# Designing a minibinder for a Sphingomonadaceae response regulator receiver domain

A proline, its rigid ring set in a loop between a lysine and a leucine, is the landmark of this binding site. Beside it lie helices bearing several nonpolar side chains, with charged residues nearby. The target is a response regulator receiver domain-containing protein from Sphingomonadaceae, and the design is a helical minibinder of 71 residues.

Target sequence: MNRTSPPYPCVAIVDDEECVRTALAGLLRSVDVHSDLFESGLRLLEHDLSHFTLVLSDIQMPGLSGIELLDRIHSIAPDLPVALMTAFPDAEWRQRALEKGAYRFLAKPLDADAVIAMIEGLLGGAGQA

Starting binder sequence: MNLSRRERRELRRRRRKRLEGIYALYAAHIFVLRERAKKQGGEALRITEAQIESLLRQAEEVKRQLKELDN

Predicted starting complex, target first:
């Protein structure tokens, strides 16, 4: 994998709920951020991770959990930020996610302003002042 | 801030687009939570219902801001 940077930032959205994936893509598009949608972490792992600036993944998914996906991504692309989402945000899950190097731990229902702020801060699009 | 008429119109368009995206996200979450509630009972259902109620209030606030933007 031989890239200095992607042509433009792209966020990988991984969630097994289609309506959540689609709505998140729309939210990101509303701030001019591109995204690719994946119904599972295994589908994401079929792609070249160097195309992505951030992975935004649900934790509770059939097959490969978001925590397992984080581990897999860090073995392949250790500098790729992975933000995790969960409907069950207890302290144990938060601590496990952070110990494994998650960039952010987000509770569902997602706070849309927090998602936008995270994306804009990471990608630099909103940091102009 | 010295913004031209064109720049003020563009900022308004961007804010509307952002608020519409936020509303769509909340609507998606409400949909998923309602589907989940159909399969739940007891305390789990009460927790899900509380999440739906809270999210509906947030969606109402977004609708209010959209209305103010159109005025």
């Amino acid at each position: 994998m031989n890239r200095t940077s992607p042509p433009y930032p792209c966020v990988a959205i991984v969630d097994d709920e289609e309506c959540v994936r689609t709505a998140l893509a729309g939210l990101l598009r509303s701030v001019d951020v591109h995204s690719d949608l994946f119904e599972s972490g295994l589908r994401l792992l079929e792609h070249d991770l160097s195309h992505f600036t951030l992975v935004l993944s649900d934790i509770q998914m059939p097959g490969l959990s978001g925590i397992e996906l984080l581990d897999r991504i860090h073995s392949i692309a250790p500098d790729l930020p992975v933000a995790l989402m969960t409907a069950f945000p207890d302290a144990e899950w938060r601590q496990r996610a952070l110990e494994k190097g998650a960039y952010r731990f987000l509770a569902k229902p997602l706070d849309a302003d927090a998602v936008i702020a995270m994306i804009e801060g990471l990608l630099g699009g909103a940091g102009q002042a | 801030m010295n913004l031209s008429r064109r720049e003020r119109r563009e900022l308004r368009r961007r804010r509307r687009k952002r608020l519409e995206g936020i509303y769509a996200l909340y609507a998606a979450h409400i949909f998923v939570l309602r589907e989940r509630a159909k399969k739940q009972g007891g305390e789990a259902l009460r927790i899900t219902e509380a999440q739906i109620e809270s999210l509906l209030r947030q969606a109402e606030e977004v609708k209010r801001q959209l209305k103010e933007l159109d005025n």

All structures here are modelled, and every binding outcome is a prediction drawn from them, not a measurement.

At the start, the binder's first helix makes most of the contacts. Its K17 and R18 form salt bridges with target D32 and E120, while its I22, L25 and Y26 gather around target A112. Farther along, binder H29 meets the loop holding the proline, target P109, which also touches L55 of the binder's second helix. Each mutant is made from the best design so far, called the current lead.

Mutant 1. Introduced into the starting design, R18G produces a large predicted loss in binding. In the first helix, the arginine lies against target V31 and I116 and pairs its charge with E120. With glycine, the binder can no longer be placed reliably on the target. Losing those contacts is a likely cause, and glycine's flexibility may also weaken the helix.

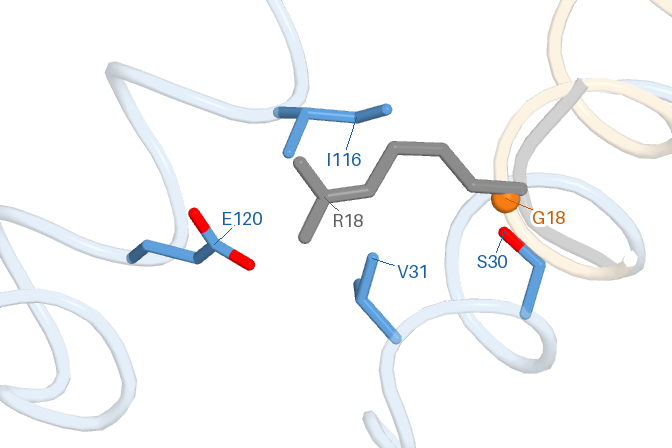
R18G laid onto the earlier design's pose, with the old side chain in gray, the new residue in orange and target S30, V31, I116 and E120 in blue. These views use one predicted model apiece and draw its polar contacts as dashes; a bond that most other predictions lack is treated as absent in the text.

Mutant 2. The L25M mutant's modelled grip is much looser than before. Leucine sits in the first helix against target L24 and A112, whereas methionine leaves the binding arrangement uncertain. Both are nonpolar, which suggests that leucine's compact, branched shape matters here.

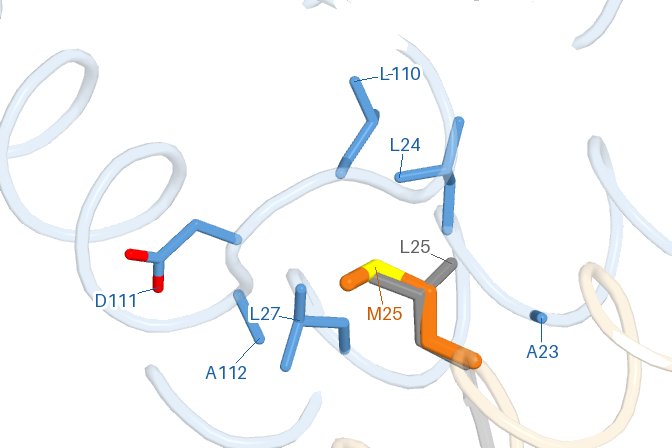
L25M with target A23, L24, L27, L110, D111 and A112.

Mutant 3. On this prediction, G21L would make binding weaker. This first-helix glycine only grazes target L27, and the mutant has no dependable pose from which to read new contacts. There may be too little room here for a bulky side chain.

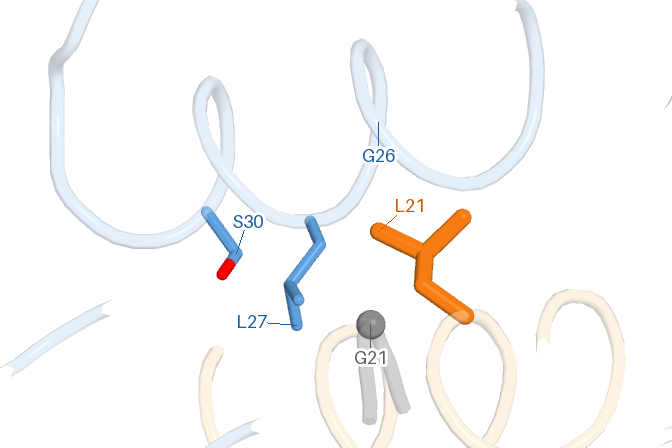
G21L with target G26, L27 and S30.

Mutant 4. Judged against the current lead, K67R confers improved predicted binding. Neither lysine nor arginine keeps a contact with the target from this second-helix position, and elsewhere binder I22 loses its packing against target L27. The contacts do not explain the gain. K67R is carried forward.

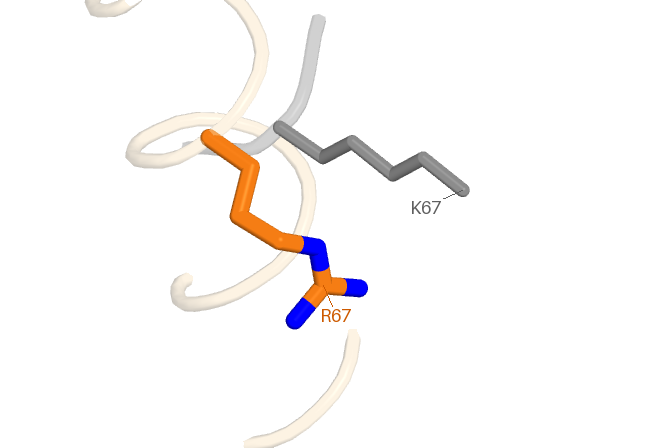
K67R, with no target residue close enough to be drawn.

Mutant 5. Introduced into the current lead, G21M produces a loss in computed binding. Where glycine brushes target L27 and S30, methionine rests against G26 and L27, but binder K17 loses a hydrogen bond that it makes in the lead to the backbone of target R29. Taken with G21L, this suggests that bulk at position 21 disturbs the seating of the helix.

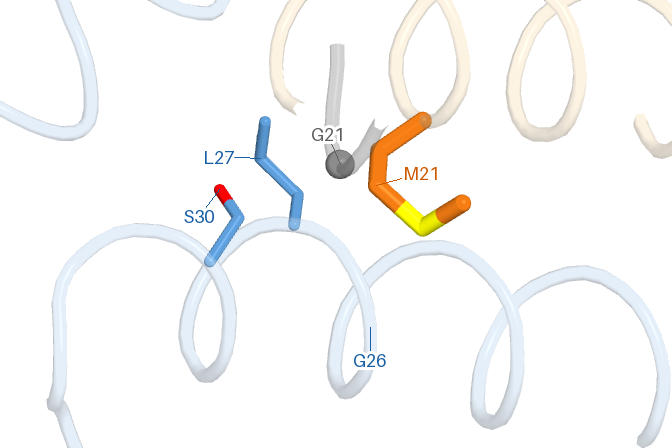
G21M with target G26, L27 and S30.

Mutant 6. The A24N mutant's predicted grip is tighter than before. Alanine and asparagine both make only glancing contact with target A23 from the first helix, so the contacts offer no clear reason for the improvement. A24N joins K67R in the current lead.

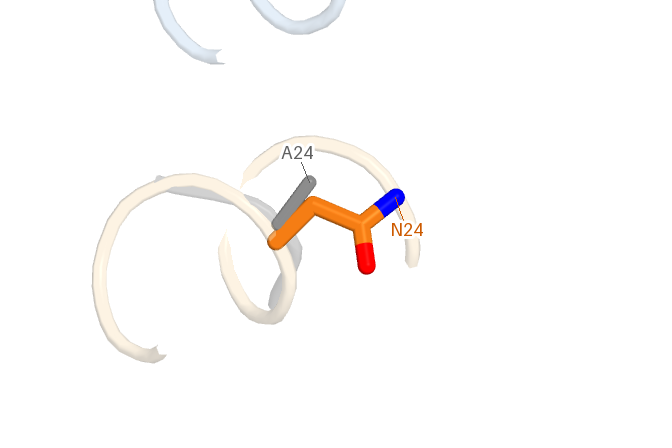
A24N, with no target residue within drawing range.

Mutant 7. On this prediction, K17D would leave binding about the same. Aspartate keeps this first-helix position against target S30 but gives up lysine's salt bridge to D32 and hydrogen bond to the R29 backbone. Those polar links may add little overall, as often happens when water competes for them. The lead keeps K17.

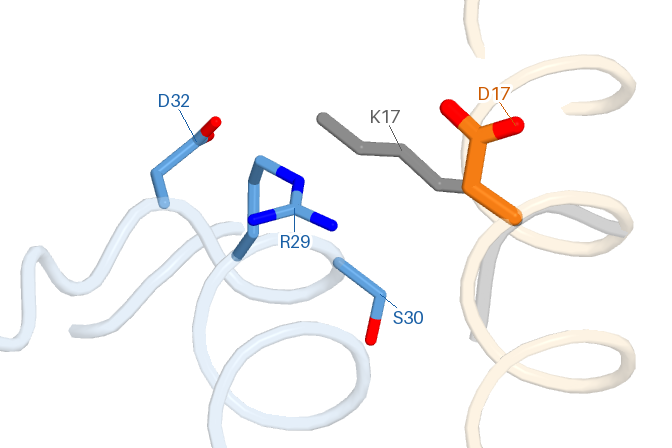
K17D with target R29, S30 and D32.

Mutant 8. Judged against the current lead, Q51E confers diminished predicted binding. From the second helix, glutamine lightly touches target K108 and P109, while glutamate only skims P109. No salt bridge forms with K108, so the cost may come from bringing an unpaired charge near the interface.

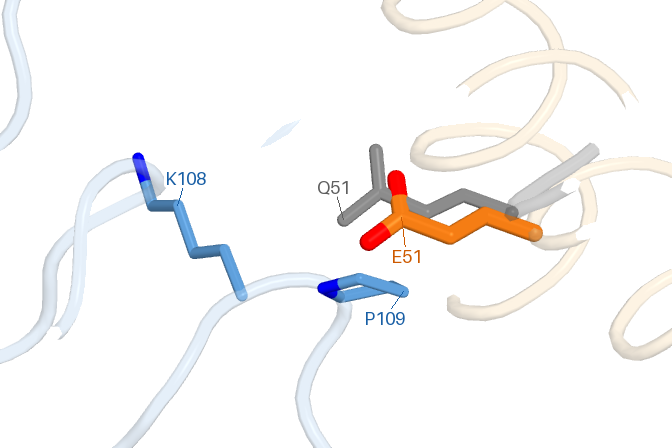
Q51E with target K108 and P109.

Mutant 9. Introduced into the current lead, V32Y produces a large loss in modelled binding. Valine, in the first helix, rests on target E17, whereas tyrosine reaches A87 instead. Binder H29 also loses contact with target K108, and binder R18 loses its salt bridge to target D113, its partner in the current lead. Such scattered losses suggest that the large ring shifts the whole helix.

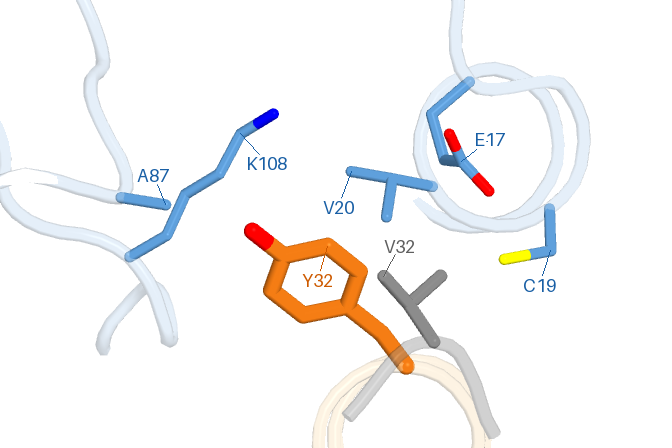
V32Y with target E17, C19, V20, A87 and K108.

Mutant 10. The H29F mutant's computed grip is tighter than before. Histidine lies along target K108, P109 and L110 and hydrogen-bonds to the L110 backbone. Phenylalanine gives up that bond, keeps the packing and adds target V20, which histidine no longer reaches in the lead. Binder I22 also gains packing against target I116, and binder Q51 against target P109. A nonpolar ring of this size seems to suit the largely hydrocarbon surface, and H29F is carried forward.

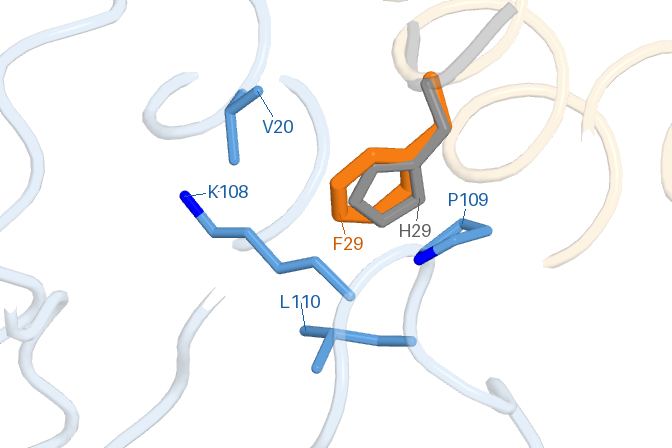
H29F with target V20, K108, P109 and L110.

Mutant 11. On this prediction, Y26W would make binding much weaker. The first-helix tyrosine presses against target A112 and hydrogen-bonds to its backbone. Tryptophan bonds to the L110 backbone instead, and binder Q51 loses its packing on target P109. The broader ring probably cannot reproduce tyrosine's combination of fit and hydrogen-bond geometry.

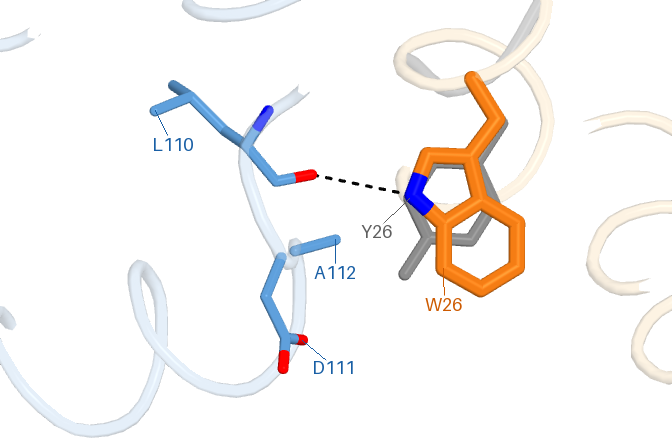
Y26W with target L110, D111 and A112.

Mutant 12. Judged against the current lead, Y23H confers no appreciable change in predicted binding. Although position 23 is in the first helix, neither ring engages the target consistently, which may explain the tolerance. The lead keeps Y23.

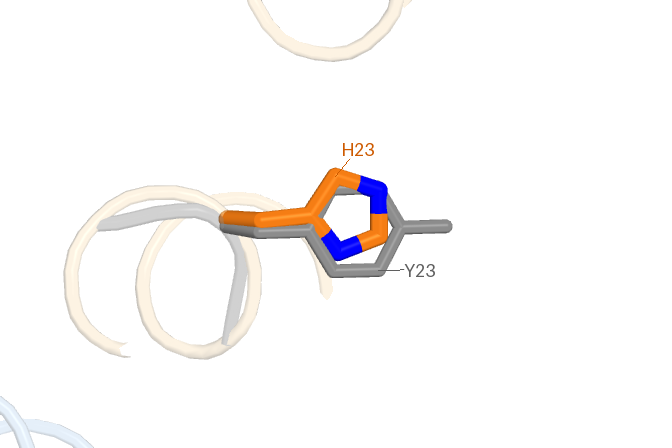
Y23H, with no target residue near enough to show.

Mutant 13. Introduced into the current lead, F31K produces little net change in computed binding. The first-helix phenylalanine leans on target C19, while lysine finds no lasting partner, and binder Q51 loses its packing against target P109. Both contacts appear dispensable here, but the lead stays as it is.

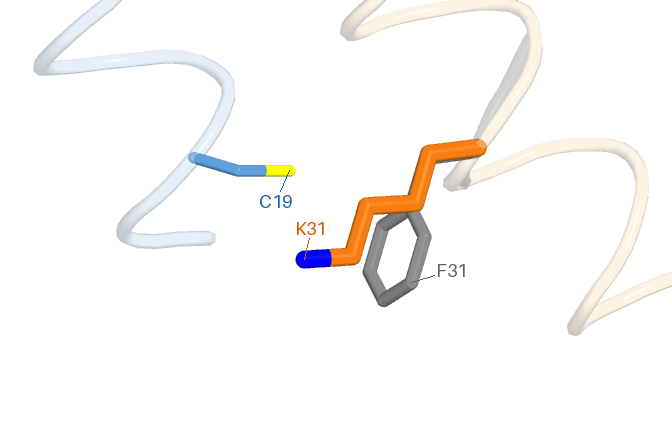
F31K with target C19.

Mutant 14. The R15T mutant's predicted grip is about as tight as before. Neither side chain holds a contact with the target from this part of the first helix, so there is presumably little to lose. The lead retains R15.

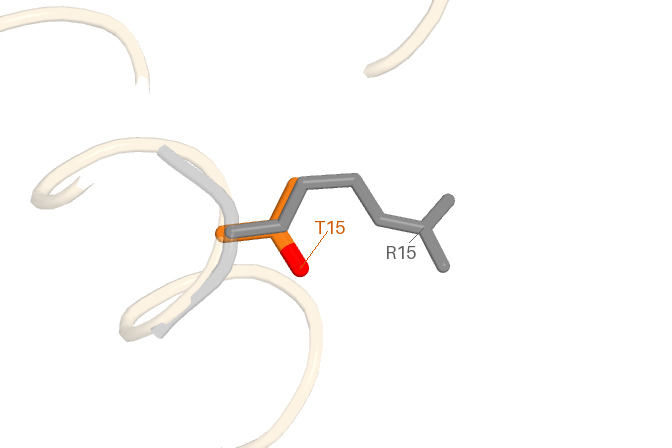
R15T, with no target residue close enough to appear.

Mutant 15. On this prediction, F29W would make binding far weaker. Tryptophan meets target V20, K108, P109 and L110 just as phenylalanine does, so the contacts alone do not account for the drop. One reading is that histidine is more polar than this spot prefers, while tryptophan is too large to sit comfortably.

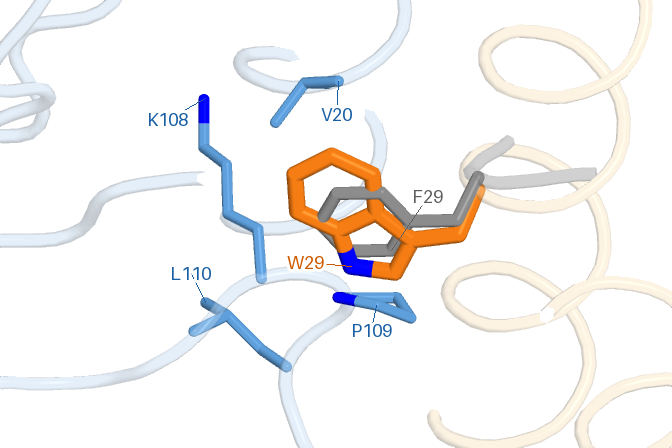
F29W with target V20, K108, P109 and L110.

Mutant 16. Judged against the current lead, R36Q leaves modelled binding essentially unchanged. The first-helix arginine just reaches target A87, glutamine makes no sustained contact, and binder I22 loses its packing against target I116. These changes apparently cost little, and the lead keeps R36.

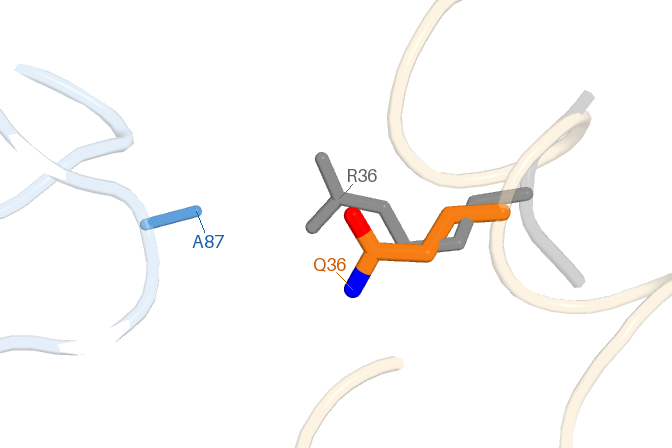
R36Q with target A87.

Mutant 17. Introduced into the current lead, L25Y produces a loss in predicted binding. Tyrosine keeps leucine's contacts with target A23, L24 and A112, adds L27 and L110, and hydrogen-bonds to the L110 backbone. However, binder F29 loses target L110, and binder V32 loses target E17. The larger side chain seems to gain contacts at its neighbours' expense, and together with L25M this points to a preference for leucine's shape.

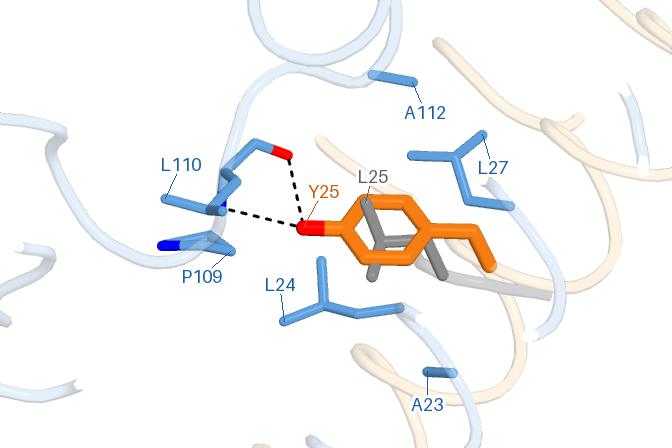
L25Y with target A23, L24, L27, P109, L110 and A112.

The best design overall carries A24N, H29F and K67R, and it is predicted to bind far better than the starting design, with a confidently modelled interface.

Final binder sequence: MNLSRRERRELRRRRRKRLEGIYNLYAAFIFVLRERAKKQGGEALRITEAQIESLLRQAEEVKRQLRELDN

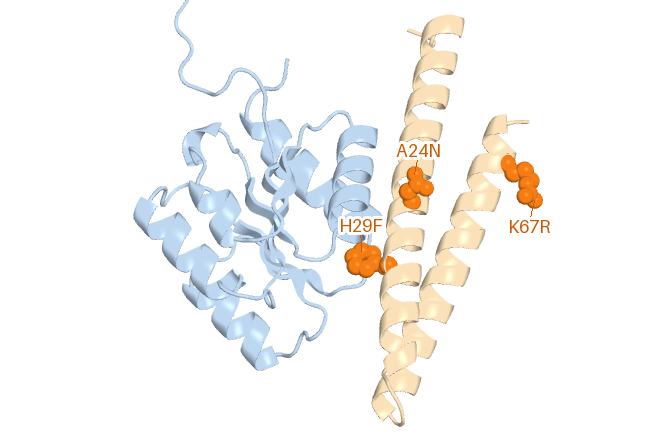
The whole final complex, with the target in pale blue, the binder in pale orange and the side chains changed by A24N, H29F and K67R as orange spheres.

For this target, the predictions favor a helix with a closely fitted, mostly nonpolar face. Binder position 29 does best with phenylalanine against target V20 and the loop from K108 to L110. Position 25 favors leucine against target A23, L24 and A112, and position 26 favors tyrosine, which both packs against and hydrogen-bonds to target A112. Flanking these, the predictions favor a compact valine at binder position 32 beside target E17, and an arginine at position 18 that lies along target V31 and I116 and reaches an acidic partner, D113 in the final model. Binder N24 and R67 are also favored, for reasons the contacts do not reveal.

The substitutions tried at binder positions 15, 17, 23, 31 and 36 make little predicted difference. The changes to avoid, on these predictions, are glycine at 18, bulk at 21, methionine at 25, glutamate at 51 and larger aromatic side chains at 25, 26, 29 or 32, even where they add contacts of their own.